A binder for the flagellar secretion chaperone FliS has to cover a chemically mixed surface. The target's helices present leucines, isoleucines and a tryptophan, interspersed with polar groups and charged side chains. Burying the greasy parts is generally favorable, but every polar group that loses its water needs a new partner.

The target sequence: MNNAQGSKAYQQINIASEVENASPHRLVSMLFEGAIRQLAIAKGAIERQDTASKGTAISKTIAIIGELEGSLQDKETNEVSGNLSRLYDYMIRTLSQANIDSSTEKLNEVGLLIIEIKSGWDAIPEDQRNPPRPAEAQAGSAAEGS

The starting design, a three-helix minibinder of 63 residues: SVSSALIEALLELYRALTREDEYREALREARRRFREKRGGLDEDDLIDFALDFLREFRRRRRR

Backbone model:
């Protein structure tokens, strides 16, 4: 259902609802979405020669990737975790260089990597994701209504 | 480039977020900080919320 009149109001309600109901899996998906959005903002800023907006958007993207990397465990003992950490490091270095060079090509490269990772993340079967919401929240007396 | 094995490792590592009560406490704290925001909400506020959760969860898991 597309409702153009309510898109701004729907966004406000949707954002608040996401905060109150988000699972850890959904939170990570939000971070990938946010990184993709910031890369698009940075690309537009480069095309407009808006250096301040470019730097801000790239810095936000780097912060997101850094937190994702910092959340990895066993990077030195798990070979795959270590390889993923190096991939995140590559993305951060590439973004830093994109900021210096104003390179939309480097932003696109990182964007494609993020999209690929997000695609795998979102494809996790629901029964392998975060635990379901507490039974209290699910079993609330509001169950059947829309 | 990113391989399916790397994606699975990422998923396995982040899935640990869901096996402990610590994630619920981290969510509660991130939600509290989010509710202190004033004015209109935008996507940057949602991103800040998600980052606060990760930072708080990592802090609690690391001691």
């Amino acid at each position: 259902m597309n409702n153009a009149q309510g898109s701004k109001a729907y966004q406000q309600i949707n954002i608040a609802s996401e905060v109150e109901n988000a699972s850890p899996h959904r939170l990570v998906s939000m971070l990938f979405e946010g990184a993709i959005r910031q890369l698009a903002i940075a690309k537009g800023a480069i095309e407009r020669q808006d250096t301040a907006s470019k730097g801000t958007a790239i810095s936000k993207t780097i912060a997101i990737i850094g937190e994702l990397e910092g959340s990895l465990q066993d990077k030195e003992t798990n070979e795959v975790s270590g390889n993923l950490s190096r991939l995140y490091d590559y993305m951060i270095r590439t973004l830093s260089q994109a900021n210096i060079d104003s390179s939309t090509e480097k932003l696109n490269e990182v964007g494609l990597l993020i999209i690929e990772i997000k695609s795998g993340w979102d494809a996790i079967p629901e029964d392998q994701r975060n635990p379901p919401r507490p039974a209290e929240a699910q079993a609330g007396s509001a169950a059947e209504g829309s | 480039s990113v391989s399916s094995a790397l994606i699975e490792a990422l998923l396995e590592l982040y899935r640990a977020l869901t096996r402990e009560d610590e994630y619920r406490e981290a969510l509660r704290e991130a939600r509290r900080r989010f509710r202190e925001k004033r004015g209109g909400l935008d996507e940057d506020d949602l991103i800040d919320f998600a980052l606060d959760f990760l930072r708080e969860f990592r802090r609690r898991r690391r001691r």

All structures and binding outcomes here were computed, and none was measured. Each design made one or two substitutions in the template, meaning the best binder up to that point.

In the starting model, the binder's first helix lay against target L72, I117, W121 and I124. Its second helix met target V19, E20 and P24, while its third covered target L27, L31 and I64 and formed salt bridges with target R37, K60 and E67.

## Design 1: I47L

Where I47L was made in the third helix, predicted affinity was preserved. Leucine rested against target L31, G34 and I64 just as isoleucine had, suggesting that this patch accepted either branching pattern. The template stayed as it was.

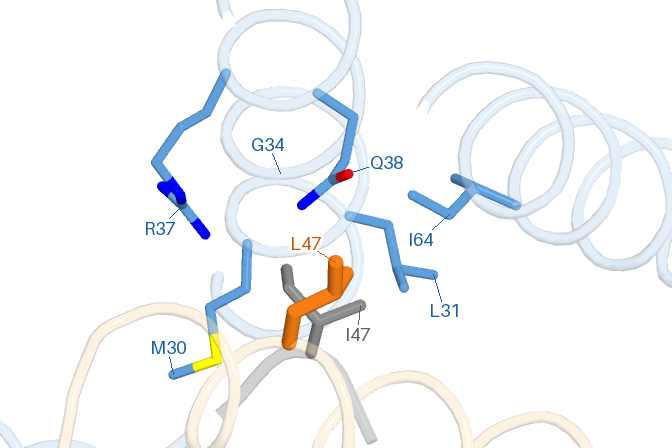
I47L, with the old side chain in gray, the new one in orange, and target residues including L31, G34 and I64 in blue. The close-ups each come from a single predicted structure, whose polar contacts are dashed; the discussion ignores those that don't recur across predictions.

## Design 2: L46M

L46M, also in the third helix, came out level with the template in the prediction. The longer, more flexible methionine kept the contact with target M30 and also reached target I15. That extra reach brought no evident benefit, and leucine stayed.

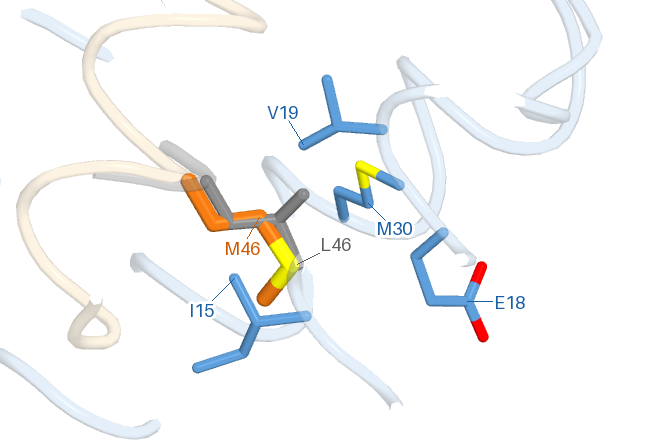
L46M beside target I15, E18, V19 and M30.

## Design 3: T18R

Introducing T18R in the first helix lowered predicted binding. Threonine had nestled against target P24 and P131, whereas arginine kept only P131. A compact side chain probably suited these nonpolar proline rings better than a long, charged one. The substitution was dropped.

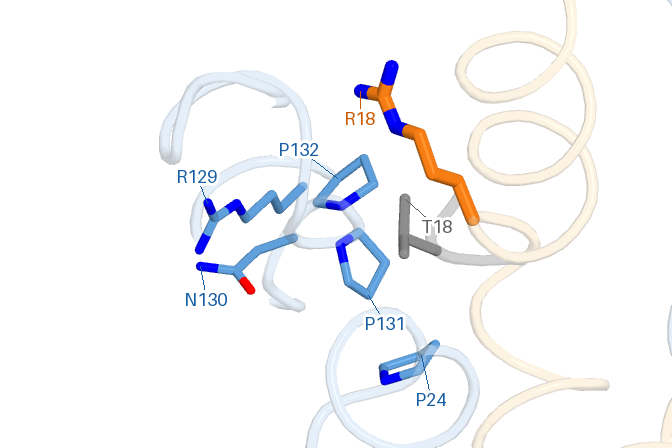
T18R with target P24 and the stretch from R129 to P132.

## Design 4: R15E

With R15E in the first helix, modelled affinity held steady. Arginine had only grazed target Q128, and glutamate found no lasting partner, although binder E12 gained a hydrogen bond to target N78. Reversing a charge at this fringe position seemed to matter little, and the template was unchanged.

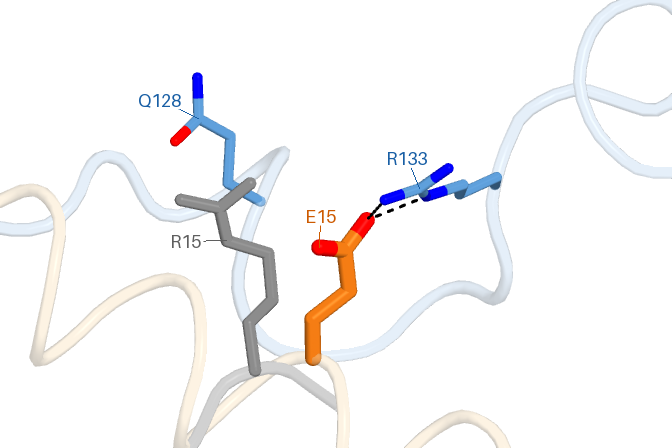
R15E near target Q128 and R133.

## Design 5: L13M

L13M, in the first helix, was predicted to come out ahead of the template. Leucine had leaned on target L72, and methionine kept that contact while extending to target V28 and W121. Its unbranched chain plausibly filled this hydrophobic recess more completely.

Elsewhere, binder R61 gained a hydrogen bond to the backbone of target S71 and contact with target Q73, while binder L17 drew away from target P24. This design became the template.

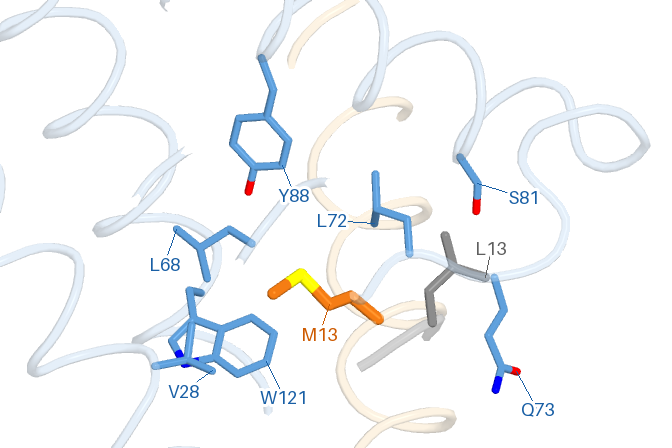
L13M among target residues including V28, L72, Y88 and W121.

## Design 6: R15Y

Introducing R15Y weakened computed binding. Tyrosine traded a glancing contact with target Q128 for an equally faint one with target P131. Farther off, binder R31 and R61 lost their hydrogen bonds to the backbones of target A22 and S71, respectively, and binder F53 left target P24. Since glutamate had been tolerated here, these indirect shifts seemed a likelier cause than the loss of positive charge. Arginine stayed.

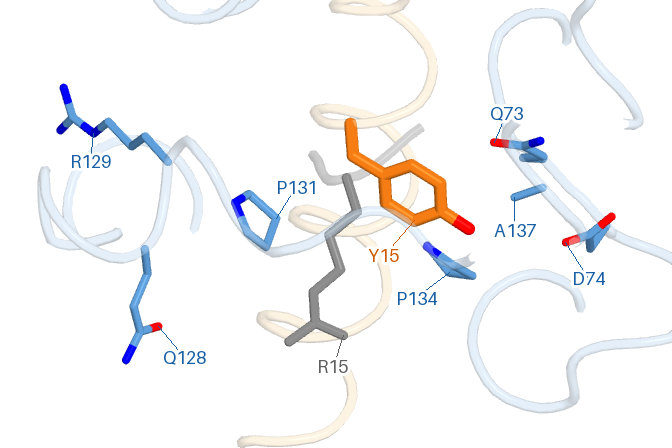
R15Y with target residues including Q128, R129 and P131.

## Design 7: M13Q

Where M13Q was made, predicted affinity climbed. Glutamine gave up methionine's contact with target V28 but still lay against target L72 and W121, and now Y88 too. Its amide also formed hydrogen bonds with target S71, Y88 and the backbone of L68.

The recess thus had polar groups within its greasy lining. Glutamine has roughly methionine's reach and can both donate and accept hydrogen bonds, which probably repaid the cost of taking it out of water. Q13 was carried forward in the new template.

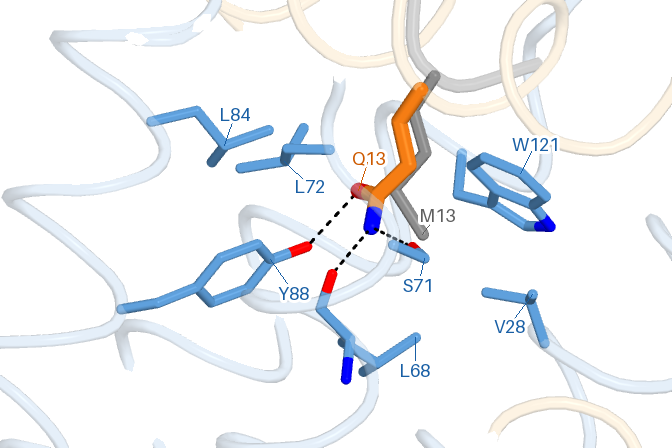
M13Q among target residues including L68, S71, L72, Y88 and W121.

## Design 8: L17F and D44H

Tested together, L17F in the first helix and D44H in the third fell behind the template in the prediction. Phenylalanine settled against target P24, V28 and S71, where leucine had made only light contact. Histidine, however, lost aspartate's salt bridges to target R37 and K60. The lost charge pairing may have outweighed the added packing, but neither substitution was tested alone, and neither was kept.

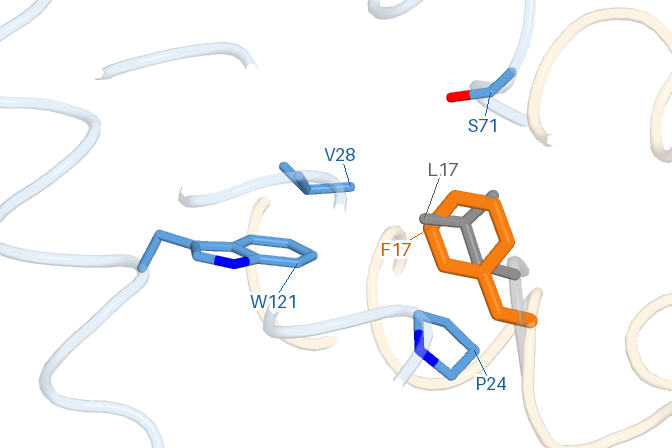
L17F beside target P24, V28, S71 and W121.

## Design 9: L10K and L54V

Introducing L10K in the first helix and L54V in the third sharply lowered predicted binding. Binder L10 had covered target I117, G120 and W121. Lysine exchanged I117 for I124 and brought a charge onto this nonpolar patch without forming a salt bridge. At binder position 54, the shorter valine lost target L31 and L68, retaining only E67. Either change could have been costly, and both were discarded.

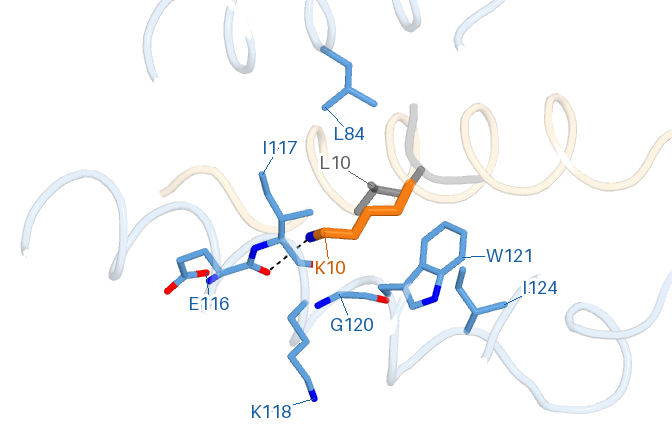
L10K among target residues including I117, G120, W121 and I124.

## Design 10: E43D

With E43D in the third helix, computed affinity was essentially unchanged. Aspartate, one carbon shorter, did not keep glutamate's salt bridge to target R37, and binder D44 lost its own bridge to that arginine. These pairings apparently contributed little, as often happens when water competes for the charges. The template kept glutamate.

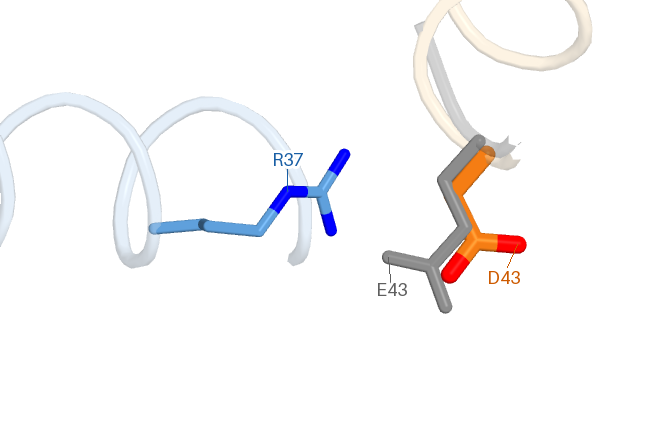
E43D beside target R37.

## Design 11: E8W

E8W, in the first helix, was predicted to finish level with the template. For all its extra surface, tryptophan touched only target V80, as glutamate had. Binder R58 gained contact with target S71, while binder D44 lost its salt bridge to target K60 and binder I47 left target I64. The substitution was not kept.

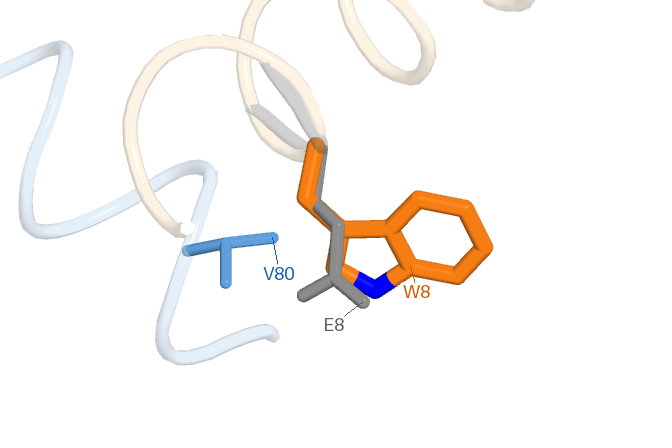
E8W beside target V80.

## Design 12: Y23K

Introducing Y23K in the second helix reduced modelled binding. Both side chains lay against target P24, so the contacts did not readily explain the drop. Aromatic rings often stack well on proline, and lysine may have been a poor stand-in. Binder Q13 also stopped packing against target Y88. Tyrosine stayed.

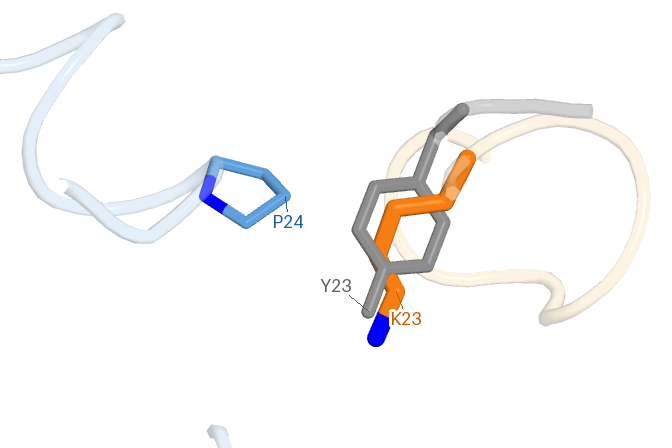
Y23K beside target P24.

## Design 13: V2A and R61T

Where V2A and R61T were made, at opposite ends of the binder, predicted affinity was preserved. Valine had rested on target S119 and G120, while alanine only skimmed target E116 and G120. Threonine, like the arginine it replaced, just brushed target Q73. The ends appeared tolerant, and the template did not change.

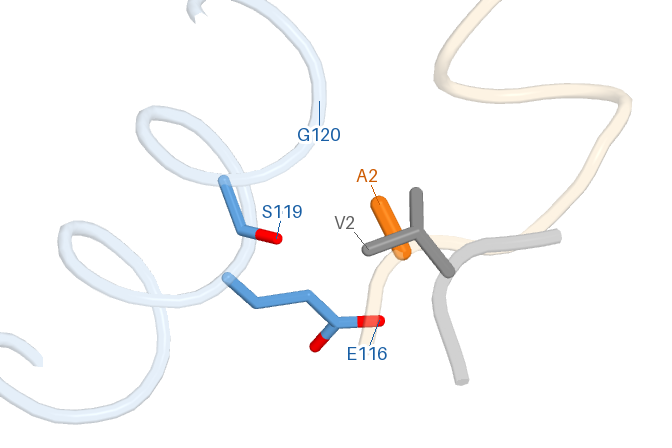
V2A near target E116, S119 and G120.

## Design 14: R35H

R35H, in the second helix, came out about even with the template in predicted binding. The salt bridge to target E20 became a hydrogen bond, which may have been an adequate replacement. Binder Q13 again lost its packing against target Y88, so that loss alone was unlikely to explain the Y23K result. Arginine was retained.

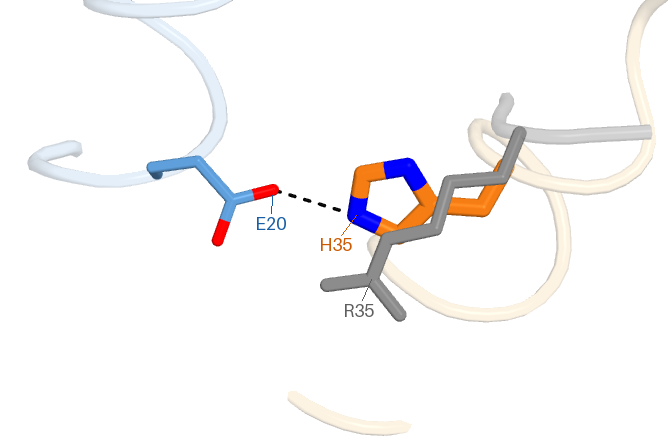
R35H beside target E20.

## Design 15: L41V

Introducing L41V, in the loop before the third helix, left computed binding intact. Valine no longer pressed against target Q12, but it kept a hydrogen bond to that residue and the contact with target I15. The bond came from the binder's backbone, which may explain why a smaller side chain sufficed. The template kept leucine.

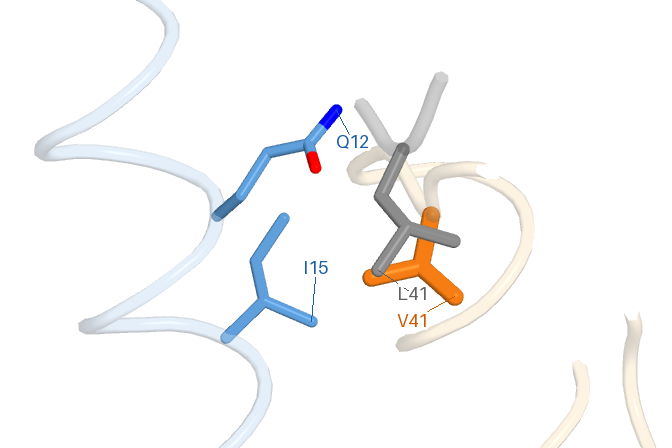
L41V with target Q12 and I15.

## Design 16: L10A and A50L

With L10A in the first helix and A50L in the third, predicted affinity rose. Alanine at binder position 10 gave up target I117 and sat against G120, W121 and I124. Leucine at binder position 50 kept target L27 and L31 and added M30. Binder V2 and I7 also reached target A123, and binder E12 formed a hydrogen bond to target N78, though some neighboring contacts were lost.

Trimming one side chain may have let the first helix resettle, while enlarging the other may have filled spare room under the third. Their contributions could not be separated, and both entered the template.

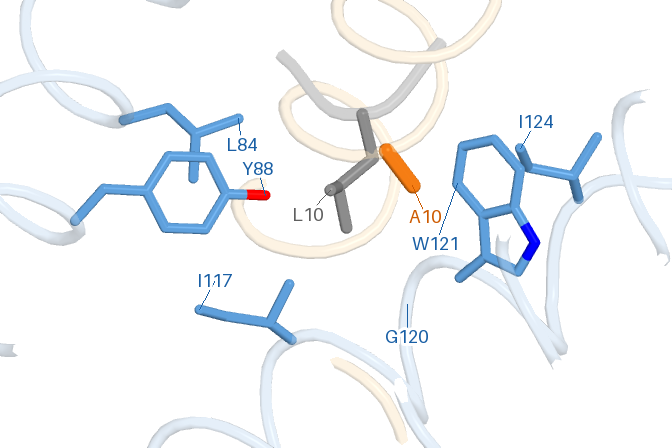
L10A among target residues including I117, G120, W121 and I124.

## Design 17: A16Q

A16Q, in the first helix, was predicted to trail the template. Alanine had fitted against target L72 and Q73, with its backbone hydrogen-bonded to Q73. Glutamine made hydrogen bonds to target S81 and the backbone of Q73, but lost L72. The new bonds perhaps failed to make up for alanine's close fit, and the substitution was dropped.

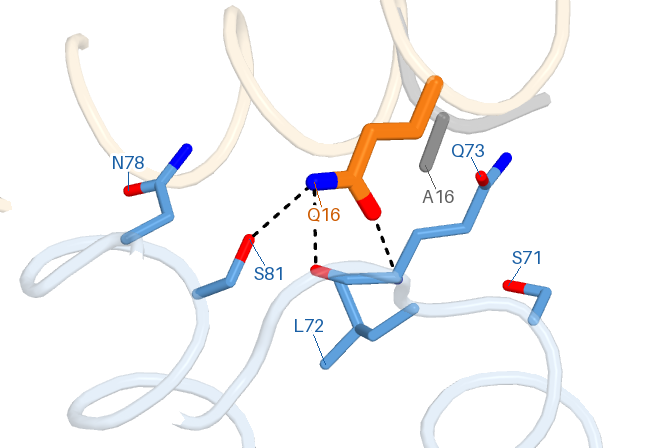
A16Q with target residues including L72, Q73 and S81.

## Design 18: A10K

Introducing A10K caused a large fall in predicted binding. Lysine left target G120 and I124 and lay among target F32, I117 and W121, while binder V2 and I7 lost hold of target A123. Burying an unpaired charge was the likely penalty. This time lysine was the only change, which suggested that it had also contributed to the fall in design 9. Alanine stayed.

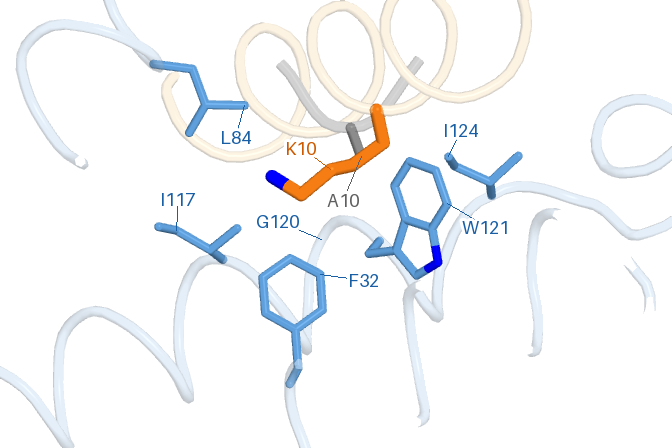
A10K among target residues including F32, I117, W121 and I124.

## The final design

The best binder was design 16, which carried L10A, L13Q (reached by way of methionine) and A50L. It was predicted to bind far better than the starting design, and its interface was modelled with confidence.

Its sequence: SVSSALIEAALEQYRALTREDEYREALREARRRFREKRGGLDEDDLIDFLLDFLREFRRRRRR

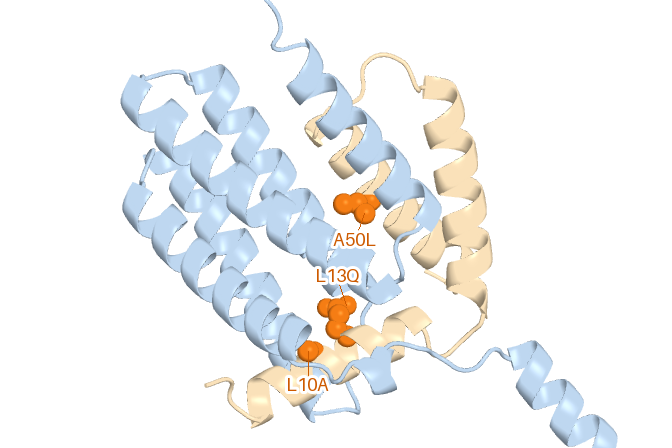
The final complex, with the target in pale blue, the binder in pale orange and the side chains that differ from the start as orange spheres.

## What FliS wants from a binder

On the binder's first helix, the predictions favored glutamine at position 13, where it could pack against target L72 and W121 while hydrogen-bonding to target Y88 and the L68 backbone. They also favored compact residues nearby: alanine at 16 against target L72 and Q73, and threonine at 18 against target P24 and P131. Position 10, facing target G120 and W121, did best with a nonpolar side chain, and the preferred combination was alanine there with leucine at 50.

On the third helix, binder L50 and L54 covered the hydrophobic strip of target L27, M30, L31 and L68. On the second, tyrosine was preferred to lysine at position 23, against target P24. Binder Y14, R31, R55 and R58 also made packing and polar contacts in the final model, but their importance went untested.

Conservative changes at binder positions 41, 43, 46 and 47 made little predicted difference, as did the substitutions tried at 2, 8, 35 and 61. Above all, the predictions argued against lysine at position 10. They also disfavored tyrosine at 15, glutamine at 16, arginine at 18, and the pairing of phenylalanine at 17 with histidine at 44. Overall, they favored close nonpolar packing, with a buried polar group where it fitted and the target supplied hydrogen-bond partners.